Shaping a nanobody against a phage head vertex assembly chaperone

How can a few protein loops hold a surface that mixes oily side chains, charged groups and exposed backbone? Burying nonpolar atoms is generally rewarding, but any polar group buried with them needs a partner to replace its water. The target posing this problem is a head vertex assembly chaperone from an unclassified Caudoviricetes phage, possibly just one domain of it.

Target sequence: MNLETFEETIHDQLTRLGGEVVSTVKPETRGYTVKLSVDSDMYDVTKFYTESDVATYSPQLVRAQVTNLYKALCQKVLDRNVGEGVLCLM

Starting nanobody (VHH): QVQLVESGGGLVQPGGSLRLSCAASGFTSSIFEMGWYRQAPGKQRELVARFPGIGRIVYADSVKGRFTISGDNAKNTVYLQMNSLKPEDTAVYYCNAKTIDDNDPDATYDYWGQGTQVTVSS

Folding the sequences together gives this model.
Amino acid sequence: MNLETFEETIHDQLTRLGGEVVSTVKPETRGYTVKLSVDSDMYDVTKFYTESDVATYSPQLVRAQVTNLYKALCQKVLDRNVGEGVLCLM
Amino acid sequence: QVQLVESGGGLVQPGGSLRLSCAASGFTSSIFEMGWYRQAPGKQRELVARFPGIGRIVYADSVKGRFTISGDNAKNTVYLQMNSLKPEDTAVYYCNAKTIDDNDPDATYDYWGQGTQVTVSS
Repeated sequence: MNLETFEETIHDQLTRLGGEVVSTVKPETRGYTVKLSVDSDMYDVTKFYTESDVATYSPQLVRAQVTNLYKALCQKVLDRNVGEGVLCLM
Repeated sequence: QVQLVESGGGLVQPGGSLRLSCAASGFTSSIFEMGWYRQAPGKQRELVARFPGIGRIVYADSVKGRFTISGDNAKNTVYLQMNSLKPEDTAVYYCNAKTIDDNDPDATYDYWGQGTQVTVSS
């Protein structure tokens, strides 16, 4: 997919998952760093995508990867808050 | 077999408190939101509290400051602490869970409990 579709796919998946999770896609020398964050970057997770990954990955695969990043982010928030006020059912 | 089981309803005097529980079991897909809804006789079901996995909890205006939703991930359970109860809070309270399919991330599903009766009366 092109970069615009890649960014939209990430945003759409986060909107479906809910919460106030912010995504950024930062250009790097050979690809892109995707960051999901919450609470003004107090908690974040990242994944690197090569230019080839972006070009060849399906939207369905990227949505699954974003869901896994969201779960990892949720686990970080849970670890710092002893499980109250955070729901990470998996 | 996916189940949501509510408990903790009952009869209480105005100004009283109740704590509802919703235990989730049998889920093999990611749950990304849980919530409480209520339905009084002859009325539409309405949102009470929505608890996304991370981010801000949303409350109906009519319950803000009185009700608190919380979760216990070790028990796969969400709670609704209801304080300063009013006769207007009388309803059947339903637990809801929203899931996303691991094999089709575009597919989301809603699951509902059977409901628990809350009655606020003198």

All structures and outcomes here are computed, and none has been confirmed by experiment. Numbering runs sequentially along each chain, with no antibody scheme. Each trial makes swaps in the nanobody's working design, the best version up to that point, and is compared with it.

Problem: The starting nanobody has no reliable placement on the target, so its residues have no known partners. What does Ser30Asn/Ala107Lys, in the binding loops CDR1 and CDR3, do?

Solution: The pair ranks worse and is dropped. The placement stays uncertain, so neither the amide nor the added charge can be blamed.

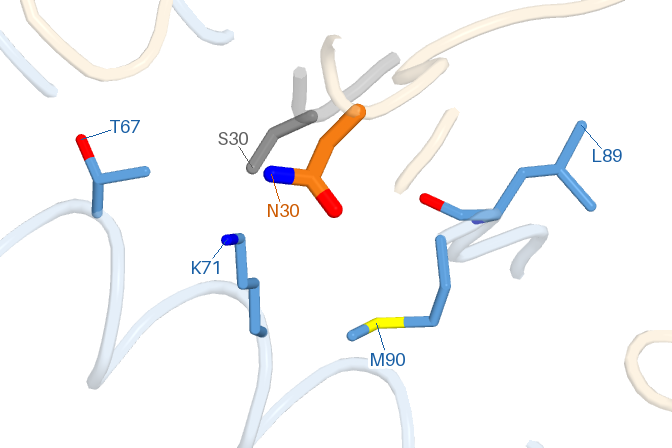
Ser30Asn is shown with the old side chain in gray, the new one in orange, and target residues Thr67, Lys71, Leu89 and Met90 in blue. Dashes in these pictures mark polar contacts in a single prediction; the text follows the consensus of the predictions, so the two can differ.

Problem: What about Ile54Met/Asp106Tyr, at CDR2 and CDR3 positions that likewise lack defined contacts?

Solution: The predicted effect is neutral, and the start is retained. Neither the flexible methionine nor the aromatic ring settles the binding mode.

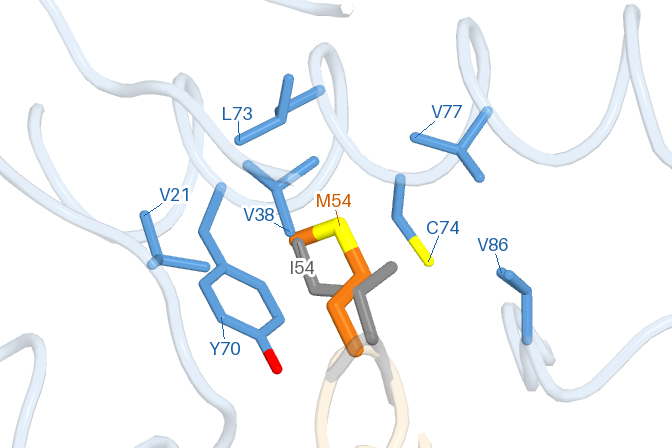
Ile54Met is shown with target residues including Val21, Tyr70, Leu73 and Cys74.

Problem: Ile54Leu only moves a branch within that CDR2 side chain. How does it fare?

Solution: It ranks about level and is not kept. Leu54 does find a place against the target's Val21, Tyr70, Leu73, Cys74 and Val77, and hydrogen-bonds to Tyr70 through its backbone. This reveals a nonpolar patch, although reaching it brings no overall gain.

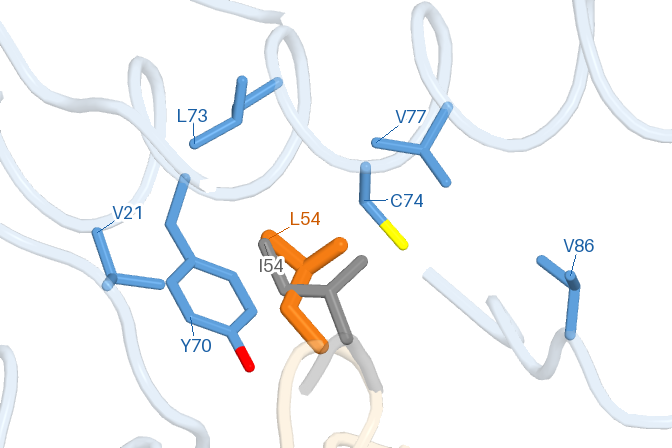
Ile54Leu is shown with target residues including Val21, Tyr70, Leu73, Cys74 and Val77.

Problem: What happens when Ser30Glu puts a negative charge in the still unplaced CDR1?

Solution: The swap is computed to be unfavorable and is discarded. With the complex still unresolved, no contact explains why.

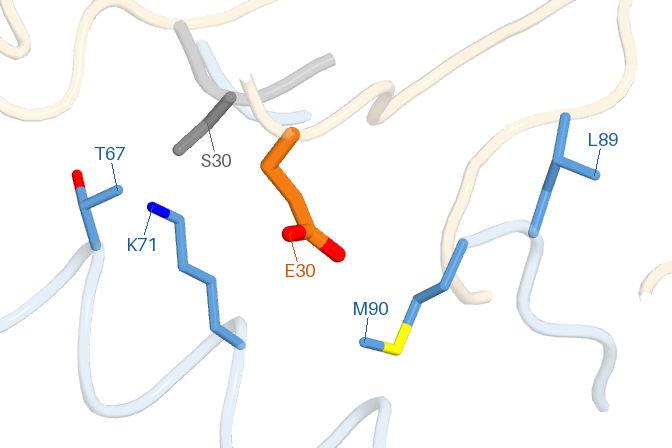
Ser30Glu is shown with target residues Thr67, Lys71, Leu89 and Met90.

Problem: Neither Phe51 nor Ile54 of CDR2 has an established partner. What comes of Phe51Leu/Ile54Leu?

Solution: The ranking hardly moves, and the start stays. Leu54 occupies the same patch as before, while Leu51 rests on the target's Gly85 and Leu87.

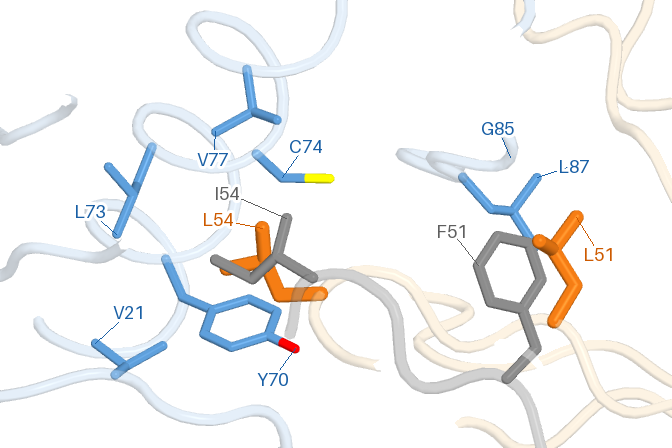
Phe51Leu/Ile54Leu is shown with target residues including Val21, Tyr70, Gly85 and Leu87.

Problem: Ile54Phe/Asp106Glu enlarges a nonpolar CDR2 residue and lengthens a CDR3 acid, both without known contacts. What follows?

Solution: The pair makes no real difference in silico and is left behind. The nanobody's position remains undetermined.

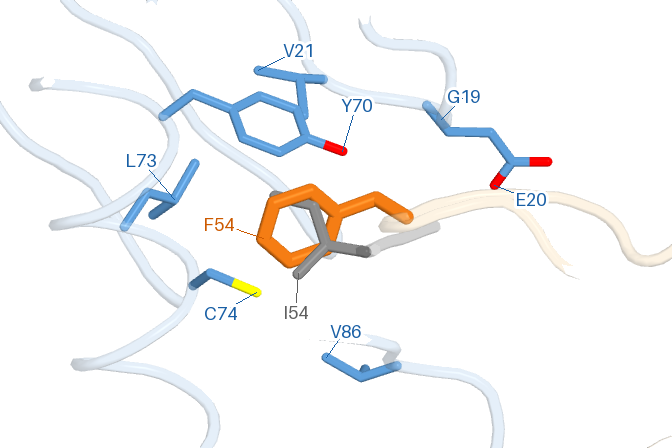
Ile54Phe is shown with target residues including Val21, Tyr70, Leu73 and Cys74.

Problem: Glu33 in CDR1 has no identified partner either. What does Glu33Asn, trading an acid for a shorter neutral amide, do?

Solution: The variant is expected to be a far stronger binder and becomes the working design. The complex now has a defined arrangement, yet Asn33 makes no lasting contact with the target. The benefit is probably indirect, perhaps from removing an awkward charge or letting the loops settle differently.

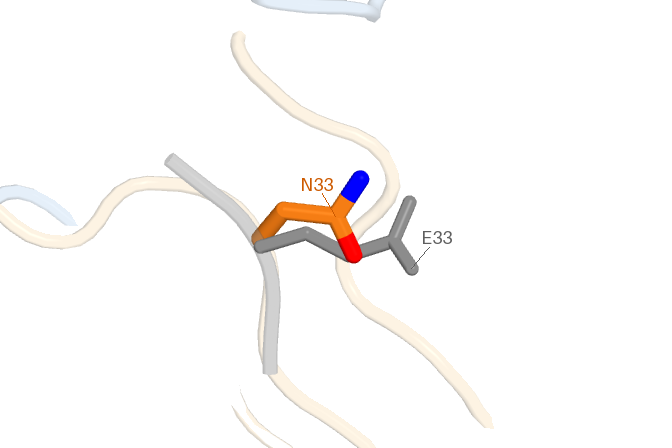
Glu33Asn is shown, with no target residue close enough to be drawn.

Problem: Thr108 in CDR3 only grazes the target's Arg16. How does Thr108Ile, replacing its hydroxyl with hydrocarbon, fare?

Solution: It underperforms badly in silico, so threonine stays. Ile108 leans on Arg16, and the binder's Phe51 and Ile100 pick up target Gly85 and Thr67, respectively. However, the binder's Ser30 loses Lys71, and its Phe32 loses Tyr70 and Lys71. The swap seems to shift the wider interface, so a closer local contact need not help.

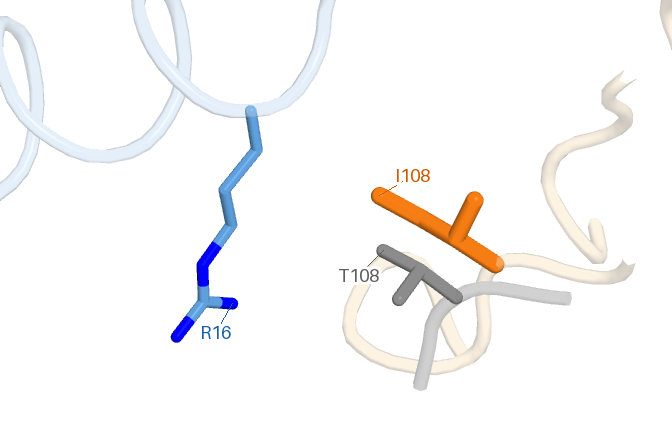
Thr108Ile is shown with target residue Arg16.

Problem: Pro105 in CDR3 lies against the target's Arg63, and its backbone hydrogen-bonds to Arg16. What does Pro105Tyr do?

Solution: The predicted effect is strongly negative, and the swap is rejected. The nanobody no longer docks reliably, possibly because the large ring cannot fit beside these helical arginines.

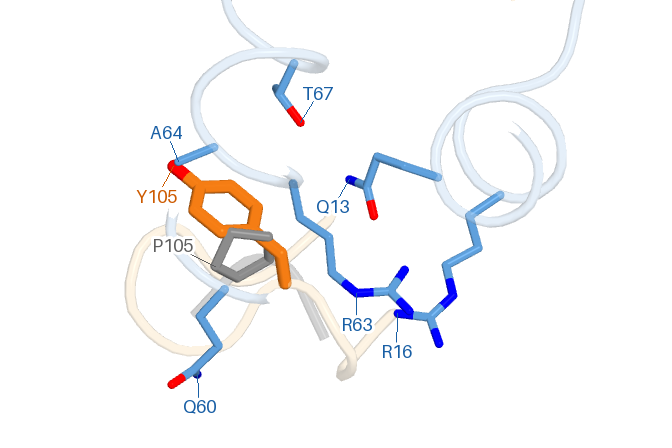
Pro105Tyr is shown with target residues including Arg16, Gln60, Arg63 and Ala64.

Problem: Ser30 in CDR1 touches the target's Lys71, and Pro52 in CDR2 forms a backbone-to-backbone hydrogen bond with target Gly19. What is the result of Ser30Phe/Pro52Ala?

Solution: This pair ranks far better and joins Asn33 in the working design. Phe30 spreads across the target's Tyr70, Lys71 and Met90, while Ala52 keeps the Gly19 bond. The binder's Arg56 now meets Gly19 and bonds to its backbone, and Phe51 gains Gly85, although Phe32 gives up Tyr70, Lys71 and Cys74.

The ring may bury nonpolar surface that the polar residues tried at position 30 could not, and alanine may let CDR2 relax. Neither swap is tested alone, so the credit cannot be divided.

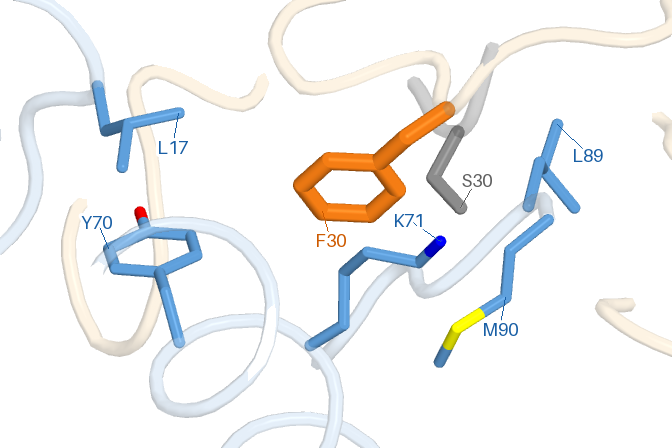
Ser30Phe is shown with target residues including Tyr70, Lys71 and Met90.

Problem: Phe51 now covers the target's Gly85, Val86 and Leu87, and Thr108 still skims Arg16. What happens when Phe51Leu/Thr108Ser shrinks both?

Solution: The variant is expected to be a much weaker binder and is set aside. Ser108 still skims Arg16, but Leu51 misses Val86. The binder's Ile54 gains Val77, while its Arg56 loses the Gly19 hydrogen bond and a salt bridge to target Glu20. CDR2 may have slipped, though either swap could be responsible.

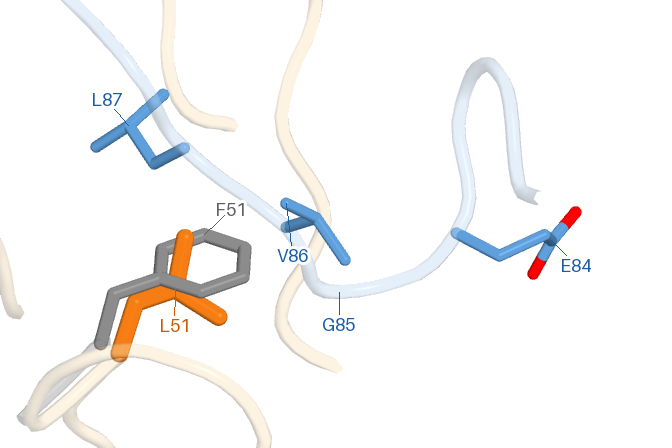
Phe51Leu is shown with target residues Glu84, Gly85, Val86 and Leu87.

Problem: Ala52 holds the backbone bond to target Gly19, and Thr108 sits at the fringe near Arg16. How does Ala52Ile/Thr108Val fare?

Solution: The predicted effect is negative, and the working design stands. Ile52 touches the target's Gly18 but loses the Gly19 bond, Val108 has no persistent partner, and the binder's Arg56 again loses its polar links to Gly19 and Glu20. A branched side chain may push the backbones apart, but the valine's share is unknown.

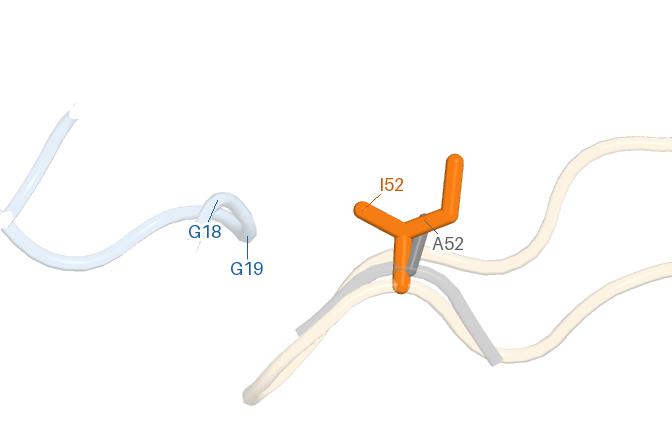
Ala52Ile is shown with target residues Gly18 and Gly19.

Problem: Arg56 in CDR2 lies along the target's Gly19 and Glu20, bonding to the backbone of the first and pairing with the charge of the second. What does Arg56Asp do?

Solution: It ranks worse, so arginine remains. Asp56 still touches Gly19 but loses the hydrogen bond and puts a negative charge near Glu20. Attraction has probably turned into repulsion.

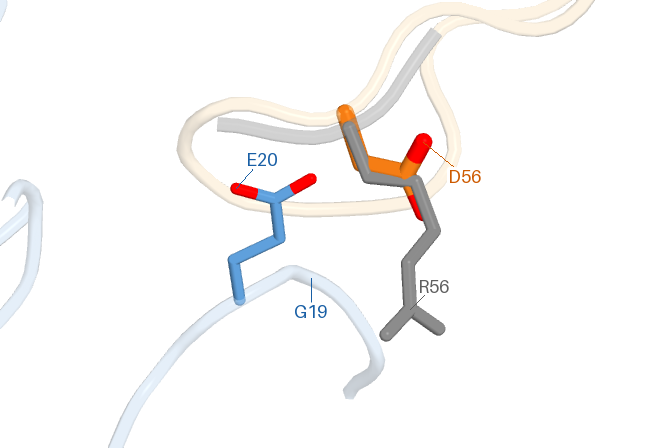
Arg56Asp is shown with target residues Gly19 and Glu20.

Problem: Gly53 in CDR2 brushes the target's Leu17, Gly18, Gly19 and Tyr70. What follows when Gly53Leu gives it a side chain?

Solution: The swap is computed to be highly unfavorable and is not adopted. Leu53 reaches the target's Tyr70 and Cys74, and the binder's Ile54 gains Val77. But Ile54 leaves Val21, and the backbone bonds from Ala52 to target Gly19 and Ile54 to target Glu20 both break. Glycine likely permits a close approach or turn that leucine cannot.

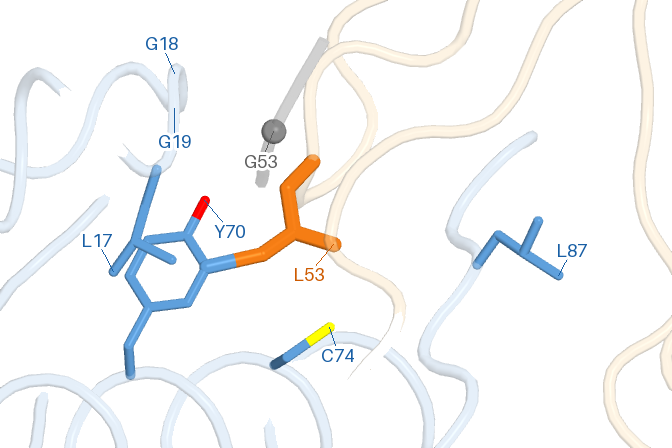
Gly53Leu is shown with target residues including Gly19, Tyr70 and Cys74.

Problem: Ile57 in CDR2 scarcely meets target Gly85, whereas Pro105 bonds to Arg16 and nestles against Gln60, Arg63 and Ala64. What does Ile57Val/Pro105Asp do?

Solution: The two designs rank about equally, and the working design is unchanged. Val57 stays marginal and Asp105 has no stable partner, but the binder's Asp106 gains contact with Arg63, which may compensate. Proline thus looks replaceable here, hinting that tyrosine's earlier problem was bulk.

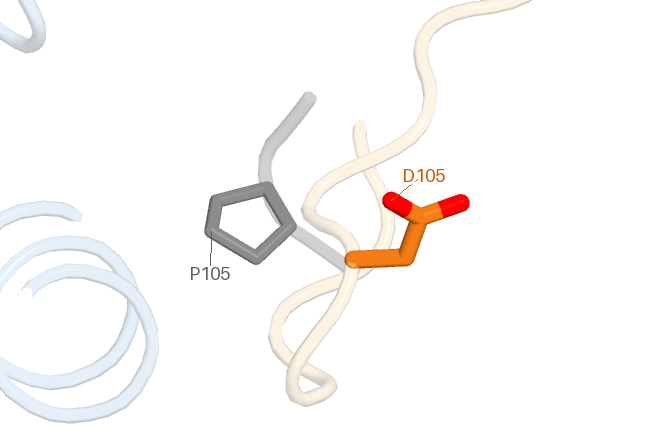
Pro105Asp is shown with the old binder laid onto the new pose and no target residue close enough to be drawn.

Problem: Gly53 lightly contacts the target's Leu17 to Gly19 and Tyr70, and Asp102 in CDR3 forms a salt bridge with target Lys71. What comes of Gly53Leu/Asp102Gln?

Solution: The pair underperforms by a wide margin in silico and is dropped. Leu53 contacts the target's Tyr70, Cys74, Leu87 and Cys88, and Gln102 touches Lys71 without the charge pairing. The binder's Ala52 and Ile54 again lose their backbone bonds to Gly19 and Glu20, and Ile54 also loses its bond to Tyr70. Since Gly53Leu alone is very costly, the glutamine's effect is unclear.

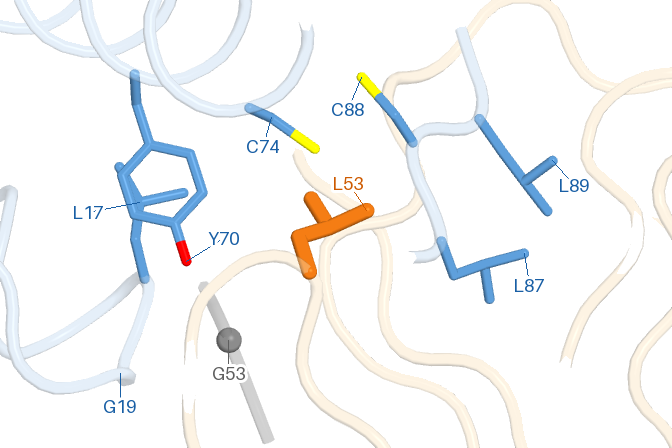
Gly53Leu is shown with target residues including Tyr70, Cys74, Leu87 and Cys88.

The best design overall carries Ser30Phe/Glu33Asn/Pro52Ala. It ranks far better than the start, and its interface is predicted with confidence.

Final sequence: QVQLVESGGGLVQPGGSLRLSCAASGFTSFIFNMGWYRQAPGKQRELVARFAGIGRIVYADSVKGRFTISGDNAKNTVYLQMNSLKPEDTAVYYCNAKTIDDNDPDATYDYWGQGTQVTVSS

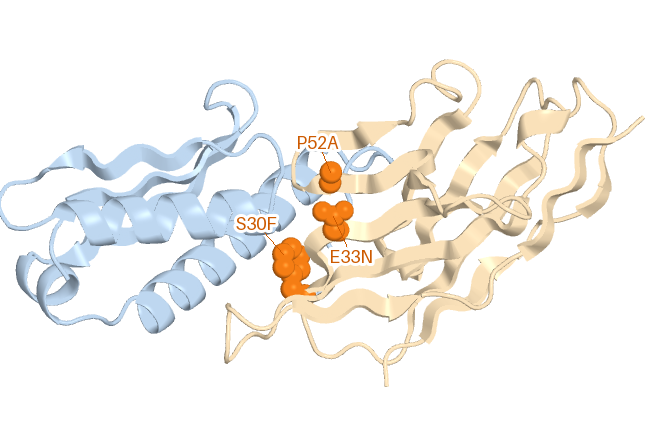
The whole final complex is shown with the target in pale blue, the binder in pale orange, and side chains that differ from the start as orange spheres.

What, then, does this target want? The predictions favor nonpolar cover over its helices and C-terminal loop. The binder's Phe30 covers Tyr70, Lys71 and Met90, and Ile54 sits among Val21, Val38, Tyr70, Leu73 and Cys74. Binder residues Phe27, Ile31, Met34 and Phe51, along with framework Asn73, Asn76 and Val78, line the target's Gly85 to Met90 stretch, where Ile31 and Asn73 also bond to its backbone. Most of these are never varied, so their individual worth is unknown.

The predictions also favor a compact CDR2, with alanine at 52 and glycine at 53, pairing backbone to backbone with the target's Gly19 and Glu20. Around it the charges are complementary: binder Arg56 faces Glu20, Asp102 faces Lys71, and Asp106 faces Arg16 and Arg63. Away from the main contacts, they favor asparagine over glutamate at binder position 33 and keeping threonine at 108. They argue against acids at binder positions 30 and 56, bulk at 53 and 105, and added nonpolar contact that comes at the price of backbone hydrogen bonds.